Biochemist: A phenylalanine on a helix of the target, an IDEAL domain-containing protein from Bacillaceae, lies against several side chains of this nanobody.

The target is: MKRENSFAELTKASLENTQQKDKFIQSVYIDLLIQEALLKEKRRVIKEKIDEAIDQCDRESFFLLAKQLTEIEEQLNA

The starting nanobody is: QVQLVESGGGLVQAGGSLRLSCAASGMIFSVASMGWYRQAPGKQRELVAAISSRGTLEYGDSVKGRFTISRGNAKNTVYLQMNSLSVEDTAVYYCARLFGGYVGGGIGIGVLYWGQGTQVTVSS

Folding the sequences together gives this model.
Amino acid sequence: MKRENSFAELTKASLENTQQKDKFIQSVYIDLLIQEALLKEKRRVIKEKIDEAIDQCDRESFFLLAKQLTEIEEQLNA
Amino acid sequence: QVQLVESGGGLVQAGGSLRLSCAASGMIFSVASMGWYRQAPGKQRELVAAISSRGTLEYGDSVKGRFTISRGNAKNTVYLQMNSLSVEDTAVYYCARLFGGYVGGGIGIGVLYWGQGTQVTVSS
Repeated sequence: MKRENSFAELTKASLENTQQKDKFIQSVYIDLLIQEALLKEKRRVIKEKIDEAIDQCDRESFFLLAKQLTEIEEQLNA
Repeated sequence: QVQLVESGGGLVQAGGSLRLSCAASGMIFSVASMGWYRQAPGKQRELVAAISSRGTLEYGDSVKGRFTISRGNAKNTVYLQMNSLSVEDTAVYYCARLFGGYVGGGIGIGVLYWGQGTQVTVSS
């Protein structure tokens, strides 16, 4: 049997400390989600620009964009 | 490339203060959660202070009230103000880029990237 009756006797300070840690973890998790979304949008845009560079035979733009794409992929795979 | 470069470490007398800085590059800093960890000789690395992009804070119990973490988003930099230092604060201090989620079989905080570390030595 779980000791759920003992839970009702927890101090207010103990409950507030637990809520503070949960709030911090949630905030850090949200930061990760937002960063992933921003990186994925940057990836989409860079891939479109790479397609344009290929269509125009623009070798210099292609290599610059490919390097940027690699850097974005490394962050997404972290 | 993601890089975290710490500075501001050194030798300080007990009771003194130091301010550490961590310059971050190669990431979207405005939405990055950042932290400071430390490792004393023969001990495991432990969290000192952490800050989310929205300013939500967490401190290790031994440093509450003495250390303050802050961030300067215009400079892509996170800071650790260390006051009332004691010999027990002697360690290598590491800047870290954090994530939240499943860590070690539960919900918690993990580290995506570490800095190289800066030595802080407190003399009596």

What surrounds that ring?

Structural biologist: It is the target's F24, with each chain numbered sequentially rather than by an antibody scheme. CDR2 and CDR3 meet there, while CDR1 lies farther along the helix. All structures and effects here come from comparing computer predictions of the interface, not from measurement.

Biochemist: What does G100→L do in CDR3?

Structural biologist: The glycine only grazes the target's V28, Y29 and L32. With leucine, predicted binding is stronger, and this becomes the parent sequence. It packs against all three and the target's I25, probably covering a hydrophobic patch that glycine leaves open.

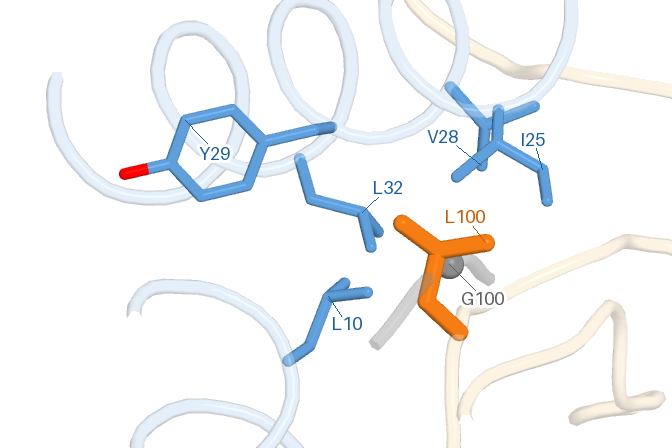
G100→L, with the old residue gray, the new one orange and target residues including I25, V28, Y29 and L32 blue. Only one of the repeated predictions is pictured each time, with dashes for its possible hydrogen bonds; only those that persist from model to model count as bonds in the text.

Biochemist: And I51→W/E58→L in CDR2?

Structural biologist: I51 brushes the target's F24, and E58 rests against it. This candidate ranks far lower and is dropped. The pose shifts, and the binder's S52 and T56 lose contacts with the target's S27. Tryptophan's bulk may disturb CDR2, but the pair doesn't separate the two mutations.

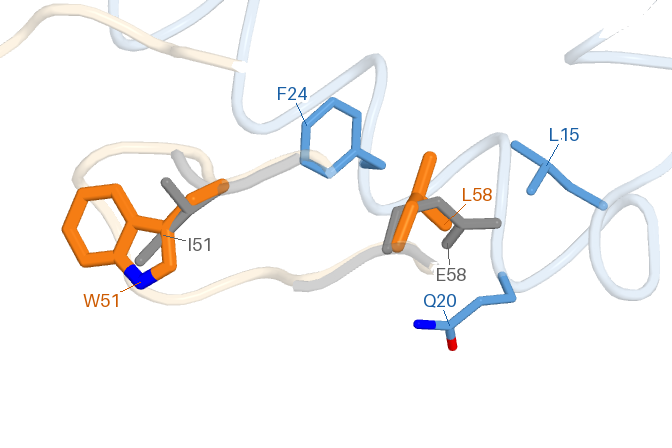
I51→W/E58→L near the target's L15, Q20 and F24.

Biochemist: What about I107→V in CDR3?

Structural biologist: I107 lies against the target's L10 and A13. Computed binding hardly moves, so isoleucine stays. Valine gives up both contacts and just reaches the target's I25, suggesting that they contribute little.

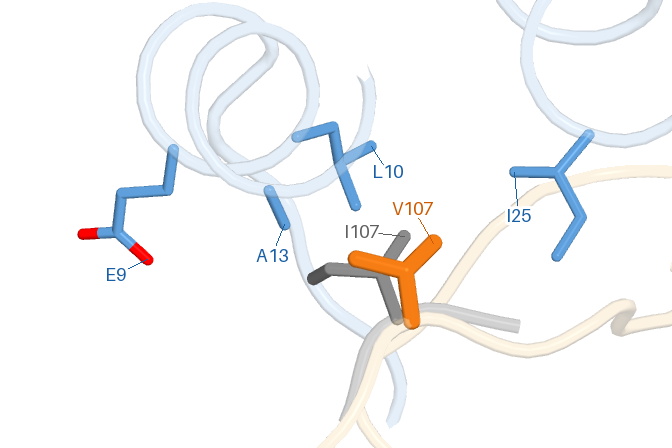
I107→V with the target's L10, A13 and I25.

Biochemist: And F99→T in the same loop?

Structural biologist: F99 packs against the target's L32. The threonine version is a better predicted binder and becomes the parent sequence. T99 only skims the target's V28 and L32. The binder's V2 gains a contact with the target's Q35, while its R97 loses a hydrogen bond there. These contacts don't explain the gain.

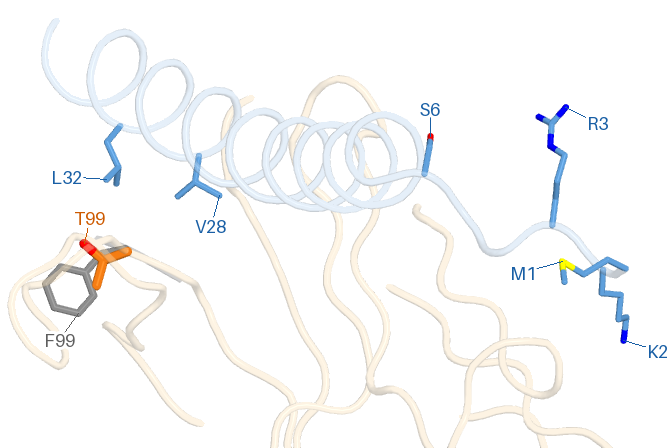
F99→T with target residues including V28 and L32.

Biochemist: How does E58→I fare?

Structural biologist: The glutamate leans on the target's F24. The candidate ranks about level and isn't kept. Isoleucine retains that contact and adds the target's K21, so the negative charge seems dispensable.

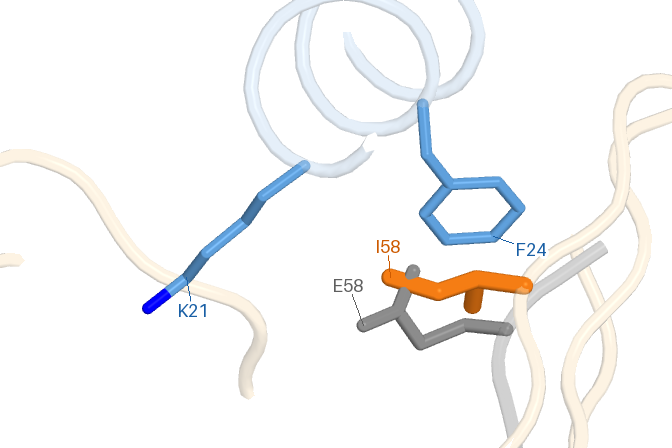
E58→I beside the target's K21 and F24.

Biochemist: What happens with L100→F?

Structural biologist: L100 covers the target's I25, V28, Y29 and L32. Computed binding goes down, so leucine remains. Phenylalanine keeps only I25 and Y29 of that patch, probably because a flat ring fits it less closely than a branched chain.

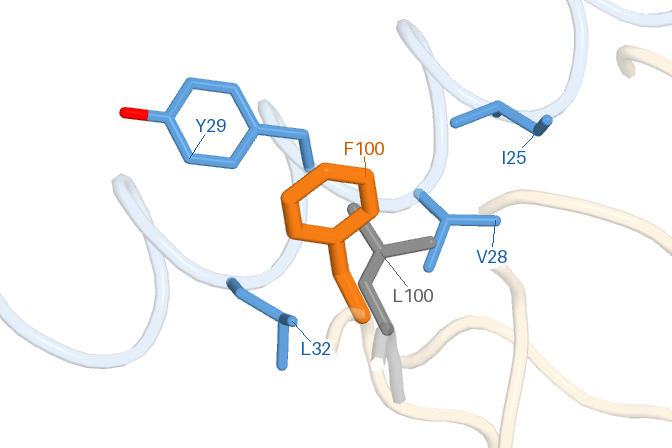
L100→F among the target's I25, V28, Y29 and L32.

Biochemist: And S33→K/L57→M?

Structural biologist: S33, in CDR1, touches the target's V28 and hydrogen bonds to its D31. L57, in CDR2, scarcely meets the target's F24. Predicted binding is far weaker, and the pair is discarded. The nanobody can't be placed reliably, so there are no new contacts to read. Lysine may be too long for the serine's space, despite the nearby negative charge.

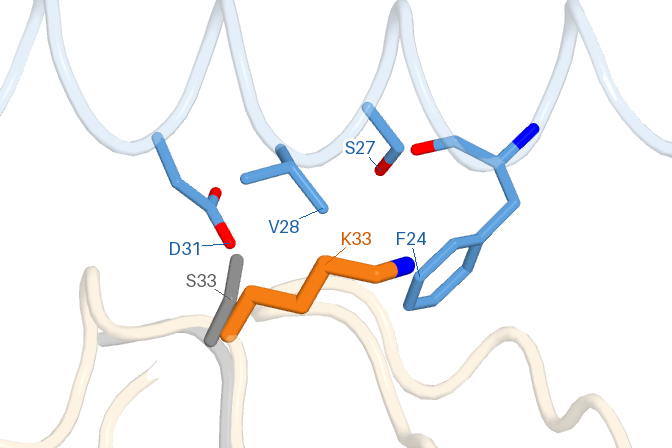
S33→K, overlaid on the parent sequence's pose, with the target's F24, S27, V28 and D31.

Biochemist: What about I28→L/S33→K, both in CDR1?

Structural biologist: I28 sits against the target's Q35, L38, L39 and K42, and S33 has the contacts just described. This is a far poorer predicted binder, also discarded. Again the placement is uncertain. The shared lysine is the likely cause, although I28→L could contribute.

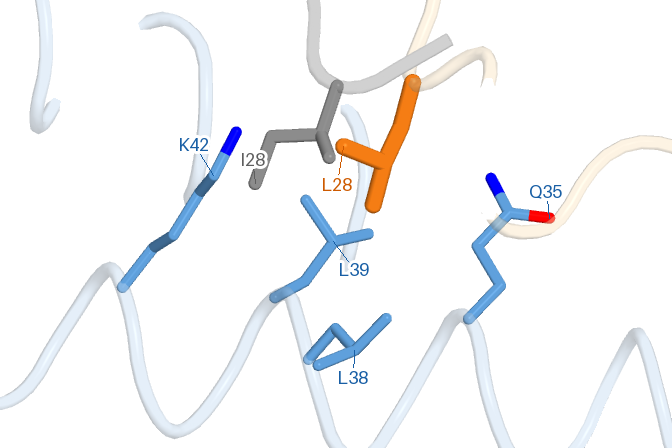
I28→L with the target's Q35, L38, L39 and K42.

Biochemist: And I109→L in CDR3?

Structural biologist: In the parent sequence, I109 contacts the target's F24. Predicted binding is essentially unchanged, and isoleucine stays. Leucine touches the target's F24 and I25, so these similarly sized hydrophobic residues appear interchangeable.

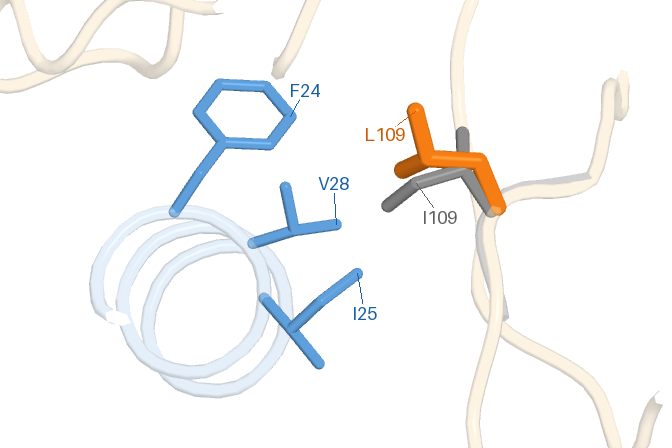
I109→L near the target's F24, I25 and V28.

Biochemist: What does A50→V/S52→Q do in CDR2?

Structural biologist: A50 sits against the target's F24, while S52 touches and hydrogen bonds to the target's S27. Computed binding goes down sharply, so neither mutation is kept. The nanobody adopts a different pose, with valine on the target's V28 and glutamine hydrogen bonding to that residue's backbone and the target's D31. Perhaps the original fit has no room for one or both larger side chains.

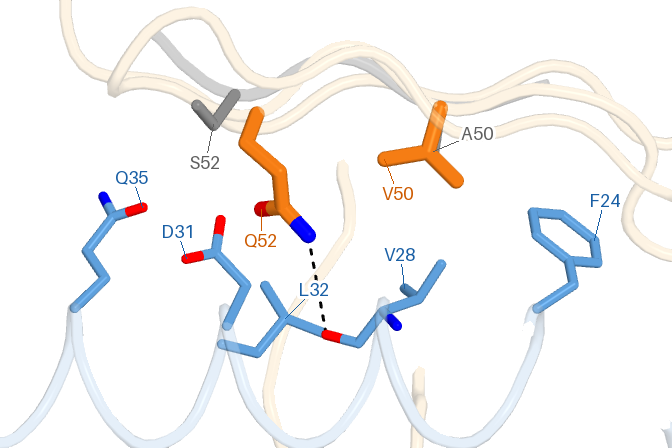
A50→V/S52→Q with target residues including F24, V28 and D31.

Biochemist: And L57→M alone?

Structural biologist: L57 makes only glancing contact with the target's F24. The ranking is much the same, and leucine stays. Methionine's backbone hydrogen bonds to the target's Q20, with no evident benefit. Its neutrality points to S33→K as the damaging half of their earlier pairing.

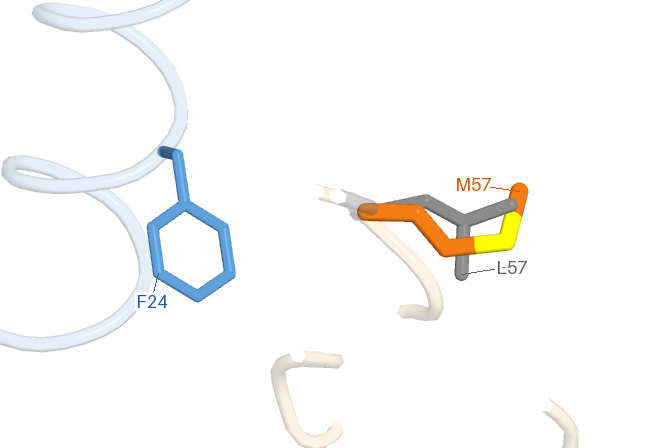
L57→M near the target's F24.

Biochemist: What about its neighbor, T56→V?

Structural biologist: T56 rests on the target's F24 and S27. Computed binding holds steady, leaving the parent sequence as it is. Valine keeps both contacts and adds the target's K23, probably because it shares threonine's branched shape.

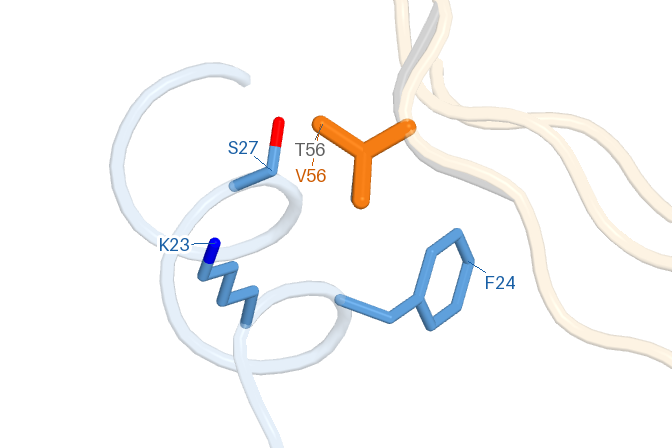
T56→V beside the target's K23, F24 and S27.

Biochemist: And R54→G, also in CDR2?

Structural biologist: R54 hydrogen bonds to the side chain and backbone of the target's S27, lies against its I30 and forms a salt bridge with its D31. The candidate ranks about the same and isn't adopted. Glycine retains just a faint contact with that aspartate, and the binder's S52 loses its hydrogen bond to the target's S27. Arginine's polar contacts may barely repay the cost of shedding water.

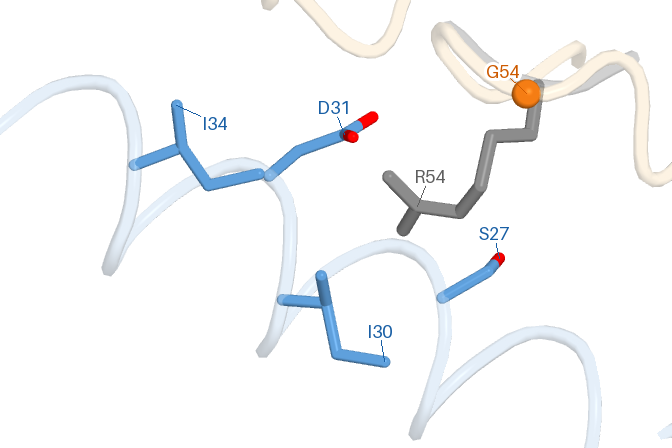
R54→G with the target's S27, I30, D31 and I34.

Biochemist: How does R54→Y compare?

Structural biologist: It replaces the same network with the target's S27, I30 and D31. Predicted binding is again level, and arginine stays. Tyrosine simply rests on the target's S27, and the binder's S52 again loses its hydrogen bond. The salt bridge appears optional.

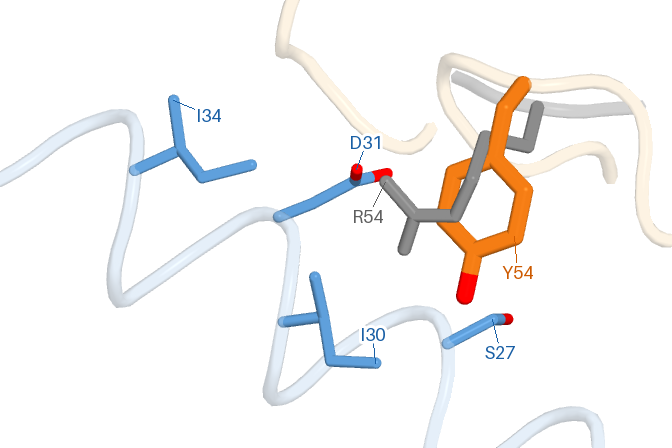
R54→Y with the target's S27, I30, D31 and I34.

Biochemist: What about E58→D?

Structural biologist: E58 lies against the target's F24. There is no appreciable change in computed binding, so glutamate remains. Aspartate keeps that contact and forms a salt bridge with the target's K21, which may be too exposed to water to add much.

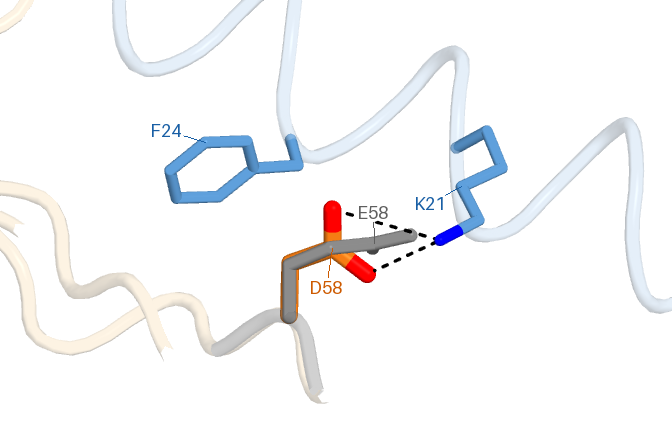
E58→D beside the target's K21 and F24.

Biochemist: And I51→L?

Structural biologist: I51 hardly reaches the target's F24. This is a comparable predicted binder and isn't carried forward. Leucine's contact is just as marginal, and its similar volume probably leaves CDR2 undisturbed.

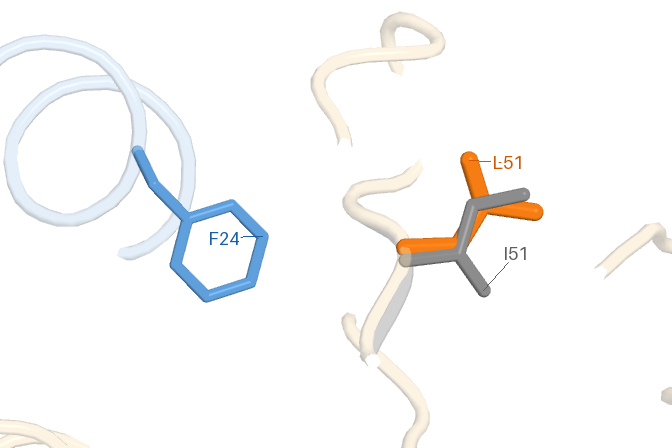
I51→L near the target's F24.

Biochemist: What does A50→F do?

Structural biologist: The alanine's methyl group meets the target's F24. The candidate ranks far lower, so alanine stays. The pose changes, putting the new ring against the target's V28 and D31. Together with the valine pair, this suggests that the binder needs a small residue here.

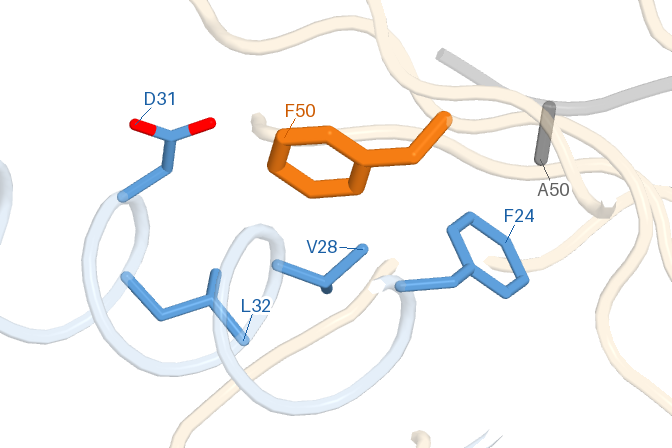
A50→F with the target's F24, V28, D31 and L32.

Biochemist: And E58→F?

Structural biologist: E58's partner is still the target's F24. Predicted binding stays about even, and the mutation isn't kept. The ring spreads over the target's Q20, K21 and F24. Since this position accepts such varied side chains, I51→W is the likelier culprit in I51→W/E58→L.

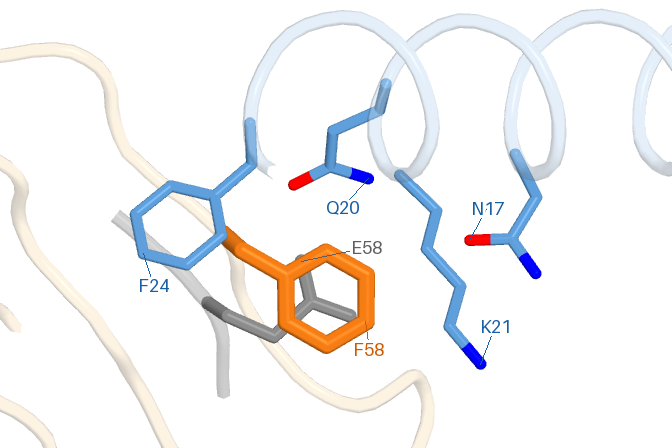
E58→F near the target's N17, Q20, K21 and F24.

Biochemist: What about R97→K/L112→A in CDR3?

Structural biologist: In the parent sequence, R97 only brushes the target's L32 and Q35, and L112 packs against the target's A78. Computed binding goes up, and both mutations are kept. Lysine hydrogen bonds to the target's Q35. Alanine largely leaves the target's A78, which the binder's Y113 now contacts. The restored hydrogen bond or the repacking may help, but neither mutation can be credited alone.

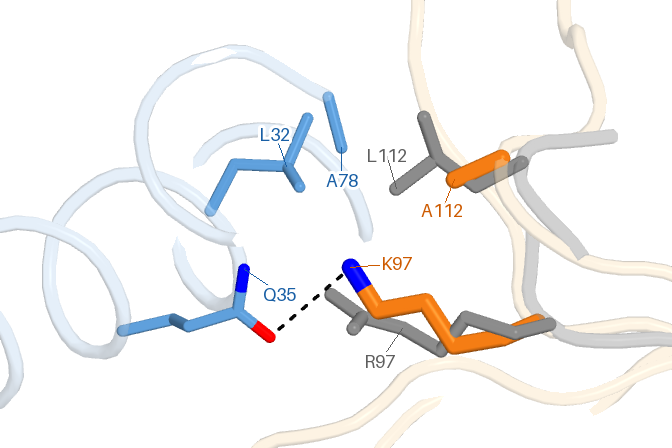
R97→K/L112→A with the target's L32, Q35 and A78.

Biochemist: Which candidate ranks highest overall?

Structural biologist: The one carrying R97→K/F99→T/G100→L/L112→A. It is a far better predicted binder than the start, with a confidently modelled interface.

Its sequence is: QVQLVESGGGLVQAGGSLRLSCAASGMIFSVASMGWYRQAPGKQRELVAAISSRGTLEYGDSVKGRFTISRGNAKNTVYLQMNSLSVEDTAVYYCAKLTLGYVGGGIGIGVAYWGQGTQVTVSS

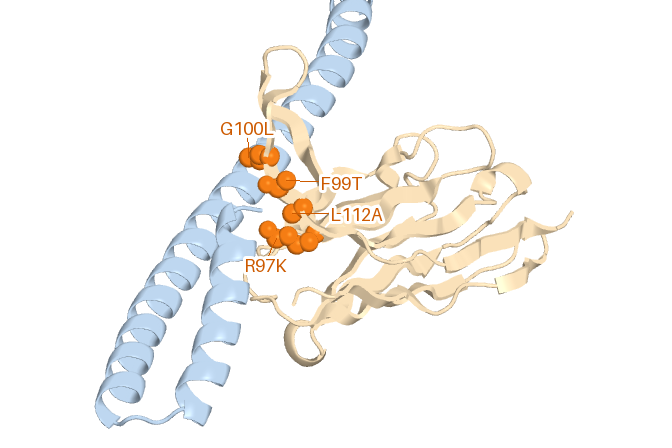
The whole final complex, with the target pale blue, the binder pale orange and the side chains that differ from the start as orange spheres.

Biochemist: So what does this target want from a binder?

Structural biologist: The predictions favor leucine at binder position 100, over glycine or phenylalanine, to cover the target's I25, V28, Y29 and L32. They also favor threonine over phenylalanine at 99, and K97 together with A112.

Around the target's F24, the modelled binder places a small A50 and the aliphatic L98 and I109. Its S33 and S53 hydrogen bond to the target's D31, and its I28 and V31 cover the hydrophobic stretch around the target's L38. Binder positions 54 and 58 tolerate varied chemistry, and salt bridges there bring no predicted advantage.

The predictions argue against lysine at binder position 33, bulk at 50 and probably tryptophan at 51, while glutamine at 52 remains suspect. Where the nanobody lies closest to the helix, they favor keeping its side chains small.